Side-chain recognition between an antibody Fv and a TPR repeat

The target was a tetratricopeptide repeat (TPR) sequence from Chlorobiaceae, possibly one domain of a larger protein. Its site was a mostly helical surface where lysines and arginines lay among aliphatic and aromatic side chains.

Target sequence: MSGSVQFSTAILLLTLLLTAAEPAAGPLTAEEYYLSGKAKYHLKDYTGAIEDYNRAIELAPEVAKFFGSRGAAKRKLGDKRAAIADAQQAARLGDRQAQRILRFFGYDW

Starting antibody Fv: VH: QVQLVQSGAEVKKPGASVKVSCKAFGYTFTDGQIHWVRQAPGQGLEWVGWIDADGGVTRYAQKFQGRVTMTRDTSISTAYMELSRLRSDDTAVYYCARAREFYFLDHLDYWGQGTMVTVSS VL: DIQMTQSPSSVSASVGDRVTIACQASQSVSSFVNWYQQRPGKAPQLLIYKASNLQSGVPSRFSGSGSGTDFTLTINSLQPEDFATYYCQQDYSEPHTFGGGTKLEIK

Modelled complex:
């Protein structure tokens, strides 16, 4: 077997592994998207915050705080129905604050 | 005590613009929204939109989109509504009202005295 | 847009009567209905928020109920100062539409 063929295959696999690993280092994690969304929320960029929270949810759909935060941003934009739906999902995922708020307003989850 | 004080009555010609002010007293102005509601003579209440006093985010009823602009100046605790390309059917009393932000509540707990805007040729 | 239909458009009643005013939403608004009183020549005043919560300083003869699409304002033991027009409003979805009003006339 020629060493050039094995060397070329090893370089391709290493390049592919480095490219795959670099997406984890280059693209944001769920938590990083969440923190970016919180920063935008603090700056009153509620639309931008929702976009970041959507990305966090795509990466980690079981994390209650992502839904709670997205609901808060939707509320700021006046989208009350969508805010309630996100609070309900946070409550189903175990967020006790979401559960207390929904109970106060007479909603199940 | 909470009070909203509006600018005085306006008489305008069709095609003009009007800017109504609403100065807030007795609470932290940035803790909520200012809504604008109008009432044509002898008619009911019509919601125009709101502005978030802190961030300046605005939402308008679609019927006013493109003709209404809401702004605020947090340094003097004052909200403004400007309505452009006035028509005779814009003749109304324009009220500002406060909504304290609390999760899902948007009820209007304190109202200004109203500003009569008359549009006539 | 969610339409709010009030009935009746007007009512005449005597001091001491119980009056009910109905409001129907064109689709569910959960419990997000507010009621306002407007005396002649005055700005509206909040009576009830979130269907049944009495605003501070409002007499206990006023009450609200309902959820979904059907809501009611009740005035128990009507007083002379209750001569006014009453409006429901939904604040569930924008635009935050008002009902057409109910004019209450005291005999």
């Amino acid at each position: 077997m020629s060493g050039s063929v094995q060397f070329s295959t090893a370089i391709l696999l290493l390049t592919l592994l480095l490219t795959a690993a670099e997406p984890a280092a280059g693209p944001l994690t769920a938590e990083e998207y969440y923190l970016s969304g919180k920063a935008k929320y603090h700056l009153k960029d509620y639309t931008g915050a929702i976009e970041d929270y959507n990305r966090a949810i795509e990466l980690a759909p079981e994390v209650a705080k992502f839904f709670g935060s997205r609901g808060a941003a939707k509320r700021k934009l006046g989208d009350k129905r969508a805010a309630i739906a996100d609070a309900q999902q946070a409550a189903r995922l175990g967020d006790r604050q979401a559960q207390r708020i929904l109970r106060f307003f007479g909603y199940d989850w | 005590q909470v009070q909203l004080v509006q600018s005085g009555a306006e008489v305008k010609k069709p095609g003009a613009s009007v800017k109504v002010s609403c100065k807030a007293f007795g609470y932290t102005f940035t803790d909520g929204q200012i809504h604008w509601v109008r009432q044509a003579p002898g008619q009911g209440l019509e919601w125009v939109g709101w502005i978030d006093a802190d961030g300046g985010v605005t939402r308008y009823a679609q019927k006013f989109q493109g003709r209404v602009t809401m702004t605020r100046d947090t340094s003097i605790s004052t909200a403004y509504m400007e309505l452009s390309r006035l028509r005779s059917d814009d003749t109304a009393v324009y009220y500002c009202a406060r909504a304290r932000e609390f999760y899902f509540l948007d009820h209007l707990d304190y109202w200004g005295q109203g500003t009569m805007v008359t549009v006539s040729s | 847009d969610i339409q709010m239909t009030q009935s009746p458009s007007s009512v005449s009643a005597s001091v001491g009567d119980r009056v009910t005013i109905a409001c129907q939403a064109s689709q569910s608004v959960s419990s997000f209905v507010n009621w306002y009183q407007q005396r002649p020549g005055k700005a509206p005043q909040l009576l009830i928020y979130k269907a049944s919560n009495l605003q501070s300083g409002v007499p206990s003869r006023f009450s609200g109920s309902g959820s979904g699409t059907d809501f009611t304002l009740t005035i128990n033991s009507l007083q002379p100062e209750d001569f006014a027009t009453y409006y429901c409003q939904q604040d569930y979805s924008e635009p935050h539409t008002f009902g057409g009003g109910t004019k209450l006339e005291i005999k």

All structures were computed, and every verdict on binding came from a prediction about the interface rather than from a measurement. Numbering runs sequentially along each chain, with antibody residues marked VH or VL.

In the starting model, CDR-H3 lay against target I84, I101 and F105 and the basic R75, K76 and K80. CDR-H2 met target K44, Y46 and L77, while the VL loops shared part of the CDR-H3 site and extended to target R81 and Y107. Each step was judged against the baseline, the best design up to that point.

The first step, VH L105→F in CDR-H3, was predicted to diminish binding. The leucine had rested against target F105 and made a backbone hydrogen bond to target R75. With phenylalanine the antibody could not be placed reliably, so a poor fit of the larger ring was only a possible explanation. Leucine stayed.

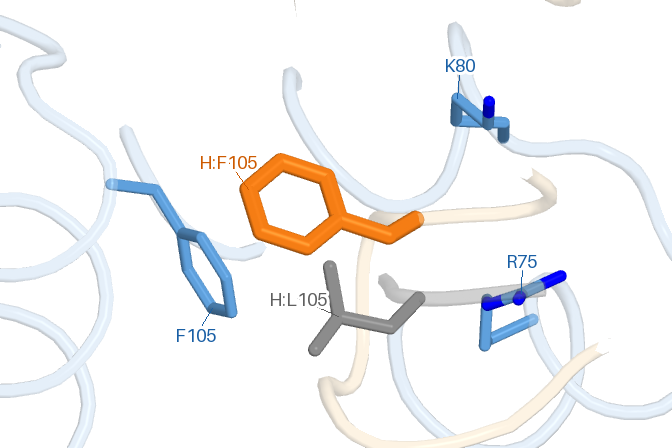
VH L105→F is shown with target R75, K80 and F105, the old side chain in gray, the new one in orange and the target residues in blue. Dashes in these pictures mark polar contacts in a single prediction; the text follows the consensus of the predictions, so the two can differ.

VH R59→Y in CDR-H2 left predicted binding about the same. The arginine had donated a hydrogen bond to the backbone of target L77, which the tyrosine only grazed. That bond apparently contributed little, and the baseline stood.

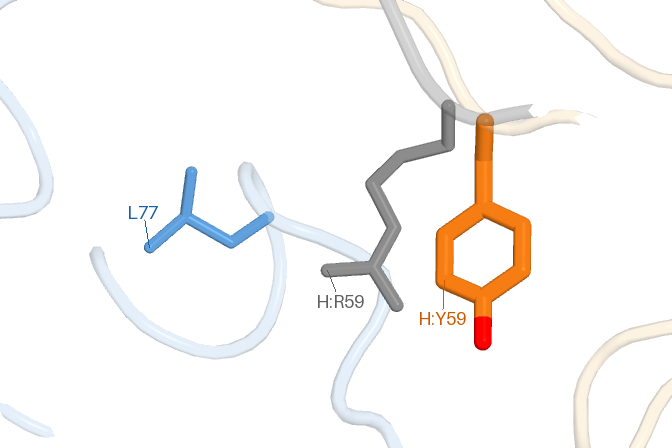
VH R59→Y is shown beside target L77.

With VL S30→D in CDR-L1, the modelled interface improved greatly. Serine and aspartate both lay against target Y107 and hydrogen-bonded to it, so the contacts alone did not explain the gain. A carboxylate may have accepted a stronger bond from the tyrosine hydroxyl, and its charge may have suited the basic site. This variant became the baseline.

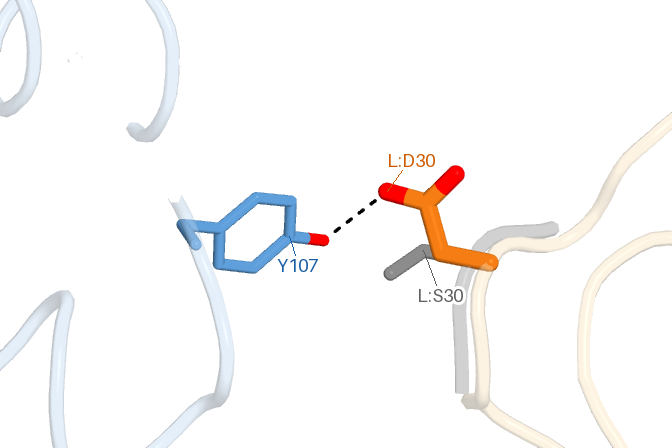
VL S30→D is shown beside target Y107.

VH L105→E was predicted to destabilize the complex severely and was dropped. No dependable binding arrangement emerged. The leucine had offered a nonpolar surface to target F105, and a charged group in its place would probably have been costly to remove from water.

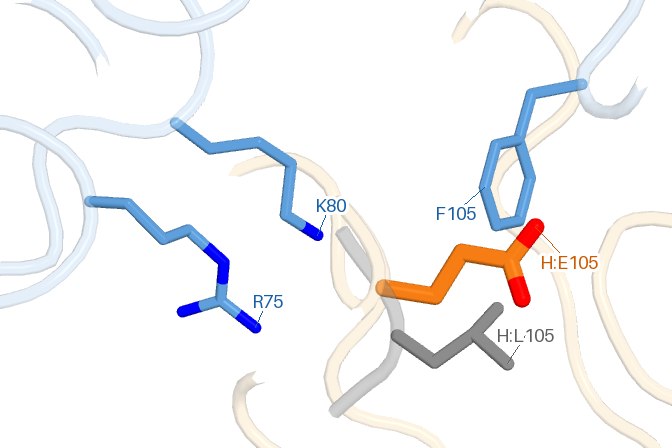
VH L105→E appears with target R75, K80 and F105.

VH R59→Y, repeated on the new baseline, again made no appreciable difference to predicted binding. Here both side chains merely brushed target L77. Elsewhere, VH D52 gained a salt bridge to target K76, and VL F32 lost its packing against target F105. Arginine was retained.

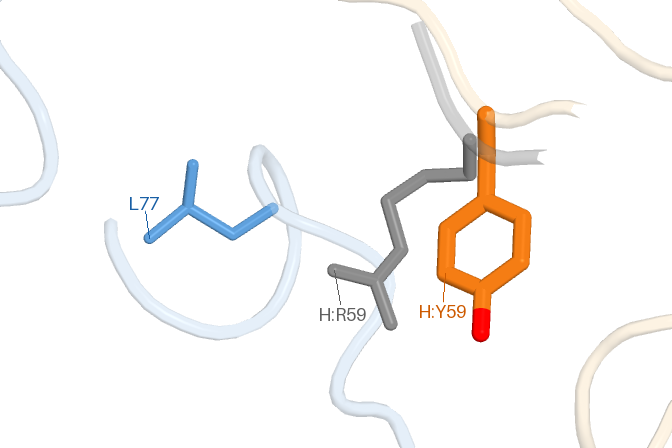
VH R59→Y appears next to target L77.

The variant carrying VH Y103→S in CDR-H3 was predicted to bind worse. The tyrosine had covered target I101 and F105 and made a backbone hydrogen bond to target R75; serine kept only the F105 contact. Neighboring VH F104 also lost its hold on target K80 and F105, and new polar contacts from CDR-H2 did not make up the difference. The tyrosine, which was kept, seemed to help seat the loop.

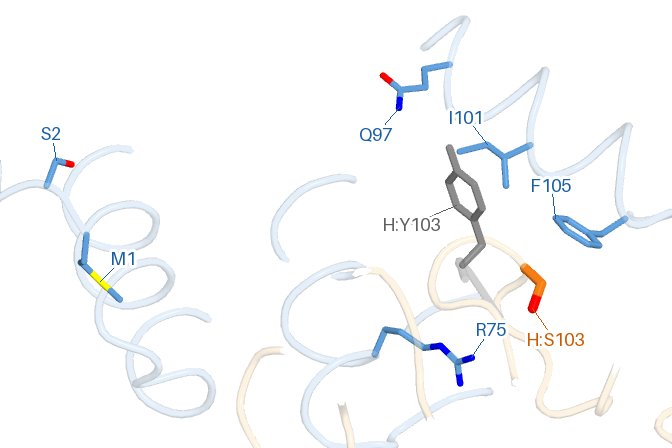
VH Y103→S is drawn with target residues including R75, Q97, I101 and F105.

VL Y92→E in CDR-L3 had little effect on predicted binding and was not adopted. Both residues packed against target R81, and a salt bridge replaced the tyrosine's hydrogen bond to it. The cost of desolvating the new charge may have cancelled the added attraction.

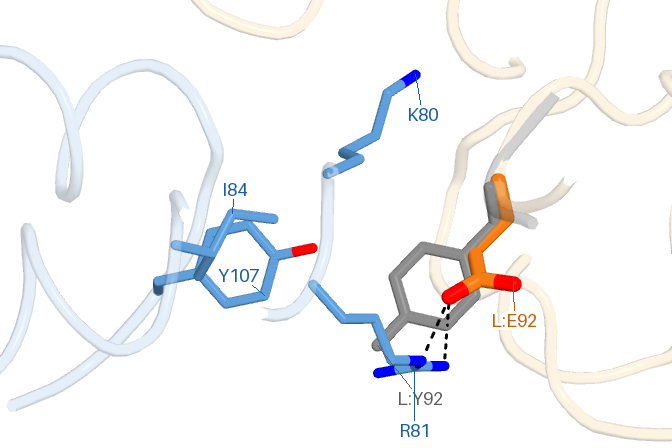
VL Y92→E is shown among target K80, R81, I84 and Y107.

After VH D54→Q in CDR-H2, the complex was predicted to be about as stable as before. A salt bridge to target K44 dwindled to a glancing contact. In addition, VL F32 lost its packing against target F105 and Y107, and VL K50 lost a hydrogen bond to the target F105 backbone. The salt bridge appeared dispensable, but with nothing gained, aspartate remained.

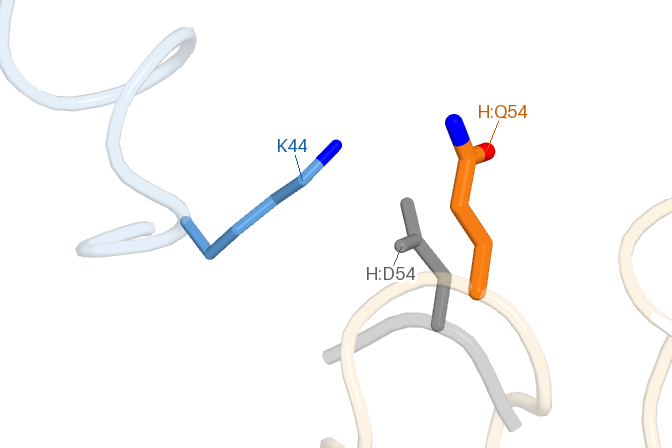
VH D54→Q is drawn beside target K44.

The modelled interface deteriorated with VH R59→E, and the mutation was discarded. Arginine had only skimmed target L77, glutamate made no lasting contact, and VL F32 came away from target F105. These changes explained little, since that packing had also been lost with the tolerated tyrosine. One possibility was that another negative charge sat poorly in a loop already holding VH D52 and D54.

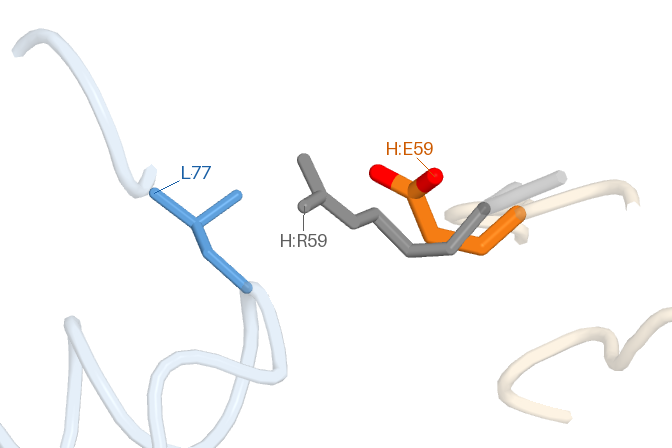
VH R59→E is shown with target L77.

VL D30→P was predicted to diminish binding sharply. Proline still lay against target Y107 but made no hydrogen bond to it, which suggested that the aspartate's polar interaction mattered. Proline also removed the charge and may have constrained the loop backbone. The baseline kept its aspartate.

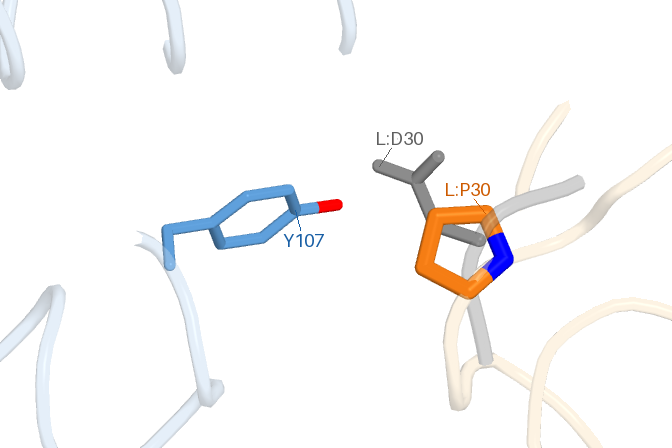
VL D30→P appears beside target Y107.

With VL D91→F in CDR-L3, the antibody was predicted to bind far worse. The aspartate had held target K80 through both a salt bridge and a backbone hydrogen bond. The variant's position on the target was uncertain, but a bulky, uncharged ring plausibly made a poor partner for that lysine. The mutation was set aside.

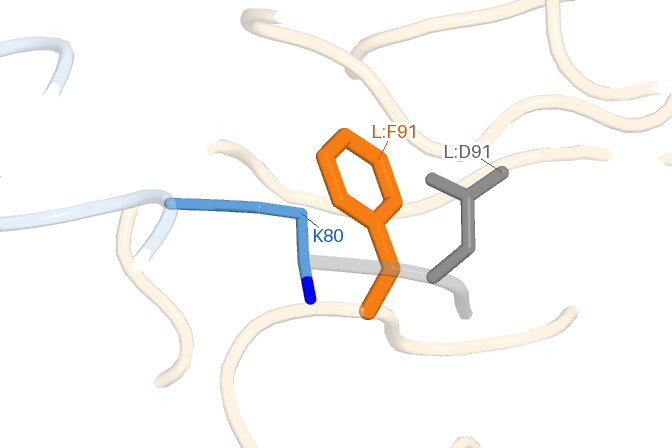
VL D91→F is drawn with target K80.

VH G55→S in CDR-H2 was predicted to boost binding. Glycine had made no persistent contact, whereas serine nestled against target K44 and Y46, and nearby VH V57 now reached target L77. A small side chain probably filled unused space at this part of the site. The mutation joined the baseline.

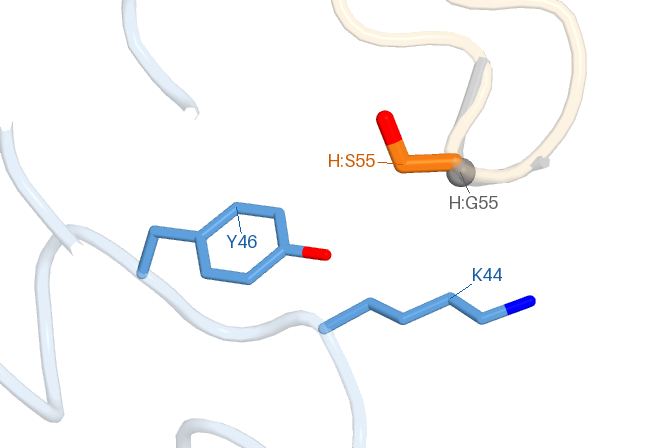
VH G55→S is shown with target K44 and Y46.

VL F32→W in CDR-L1 was predicted to stabilize the complex and was carried forward. The phenylalanine had packed against target K80, I84, F105 and Y107. Tryptophan preserved the packing with K80, I84 and F105 and hydrogen-bonded to Y107, although VH V57 lost touch with target L77. The indole likely suited this mixed surface because it combined a broad aromatic face with a hydrogen-bond donor.

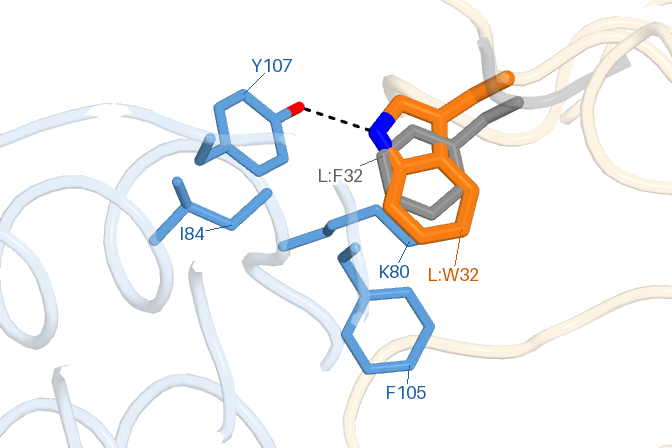
VL F32→W appears among target K80, I84, F105 and Y107.

When VH F104→V was introduced into CDR-H3, the modelled interface deteriorated badly. Valine retained the backbone hydrogen bond to target K80 and the packing against target K80 and F105, but lost the ring's contacts with target A83, I84 and I101. New contacts from VH R59 and F102 did not compensate. Valine was presumably too short for this hydrophobic patch, and phenylalanine stayed.

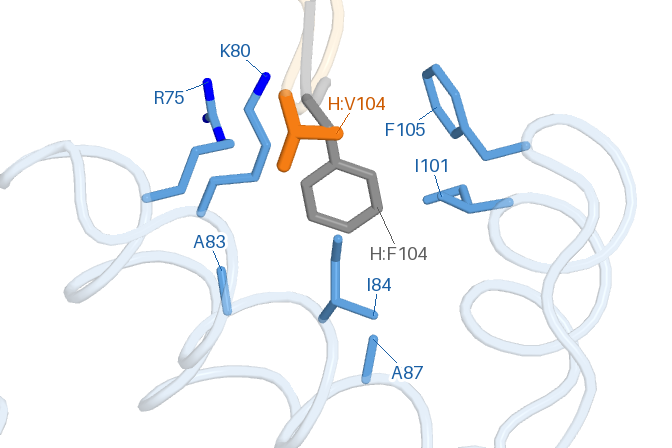
VH F104→V is drawn with target R75, K80, A83, I84, A87, I101 and F105.

Predicted binding held roughly level with VH D106→N in CDR-H3. Salt bridges to target R75 and K80 gave way to a hydrogen bond to K80, and VH L105 lost its backbone bond to target R75. New packing by VH V57, F102 and F104, against target L77, F105 and R75 respectively, may have offset those losses. The baseline was unchanged.

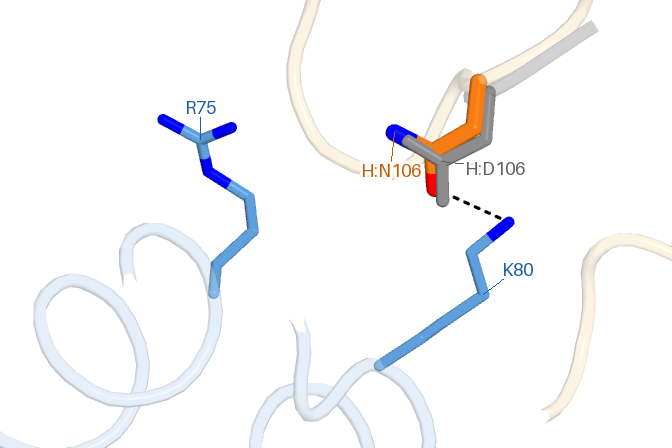
VH D106→N is shown with target R75 and K80.

VH V57→I in CDR-H2 was essentially neutral for the modelled interface and was not kept. Isoleucine maintained the valine's contact with target Y46 and extended to target L77, but the extra nonpolar contact brought no evident benefit.

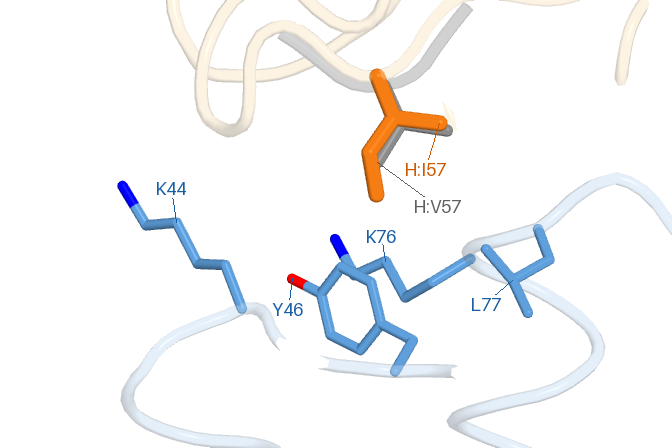
VH V57→I appears with target K44, Y46, K76 and L77.

The best design overall carried VL S30→D + VH G55→S + VL F32→W. It was predicted to bind far better than the starting Fv, and its interface was modelled with confidence.

Final antibody Fv: VH: QVQLVQSGAEVKKPGASVKVSCKAFGYTFTDGQIHWVRQAPGQGLEWVGWIDADSGVTRYAQKFQGRVTMTRDTSISTAYMELSRLRSDDTAVYYCARAREFYFLDHLDYWGQGTMVTVSS VL: DIQMTQSPSSVSASVGDRVTIACQASQSVDSWVNWYQQRPGKAPQLLIYKASNLQSGVPSRFSGSGSGTDFTLTINSLQPEDFATYYCQQDYSEPHTFGGGTKLEIK

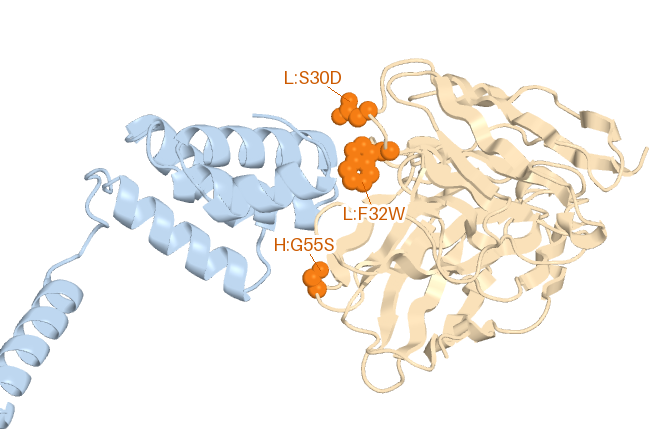
The whole final complex is shown with the target in pale blue, the antibody in pale orange and the side chains that differ from the start as orange spheres.

Taken together, the predictions favored a hydrophobic center with well-placed polar partners around it. The patch formed by target A83, I84, I101 and F105 was best served by aromatic rings at VH 103 and 104 and leucine at VH 105. Tryptophan at VL 32 linked that patch to target Y107, which was also engaged by the preferred aspartate at VL 30. Aspartate was favored at VL 91, opposite target K80, and serine over glycine at VH 55, beside target K44.

Salt bridges were of unequal predicted value: those from VH D54 and D106 could be given up, and a new one from VL 92 added nothing clear. The changes to avoid, according to the predictions, were shrinking VH Y103 or F104, placing phenylalanine or glutamate at VH 105, putting glutamate at VH 59, and trading the aspartates at VL 30 and 91 for nonpolar residues such as proline and phenylalanine.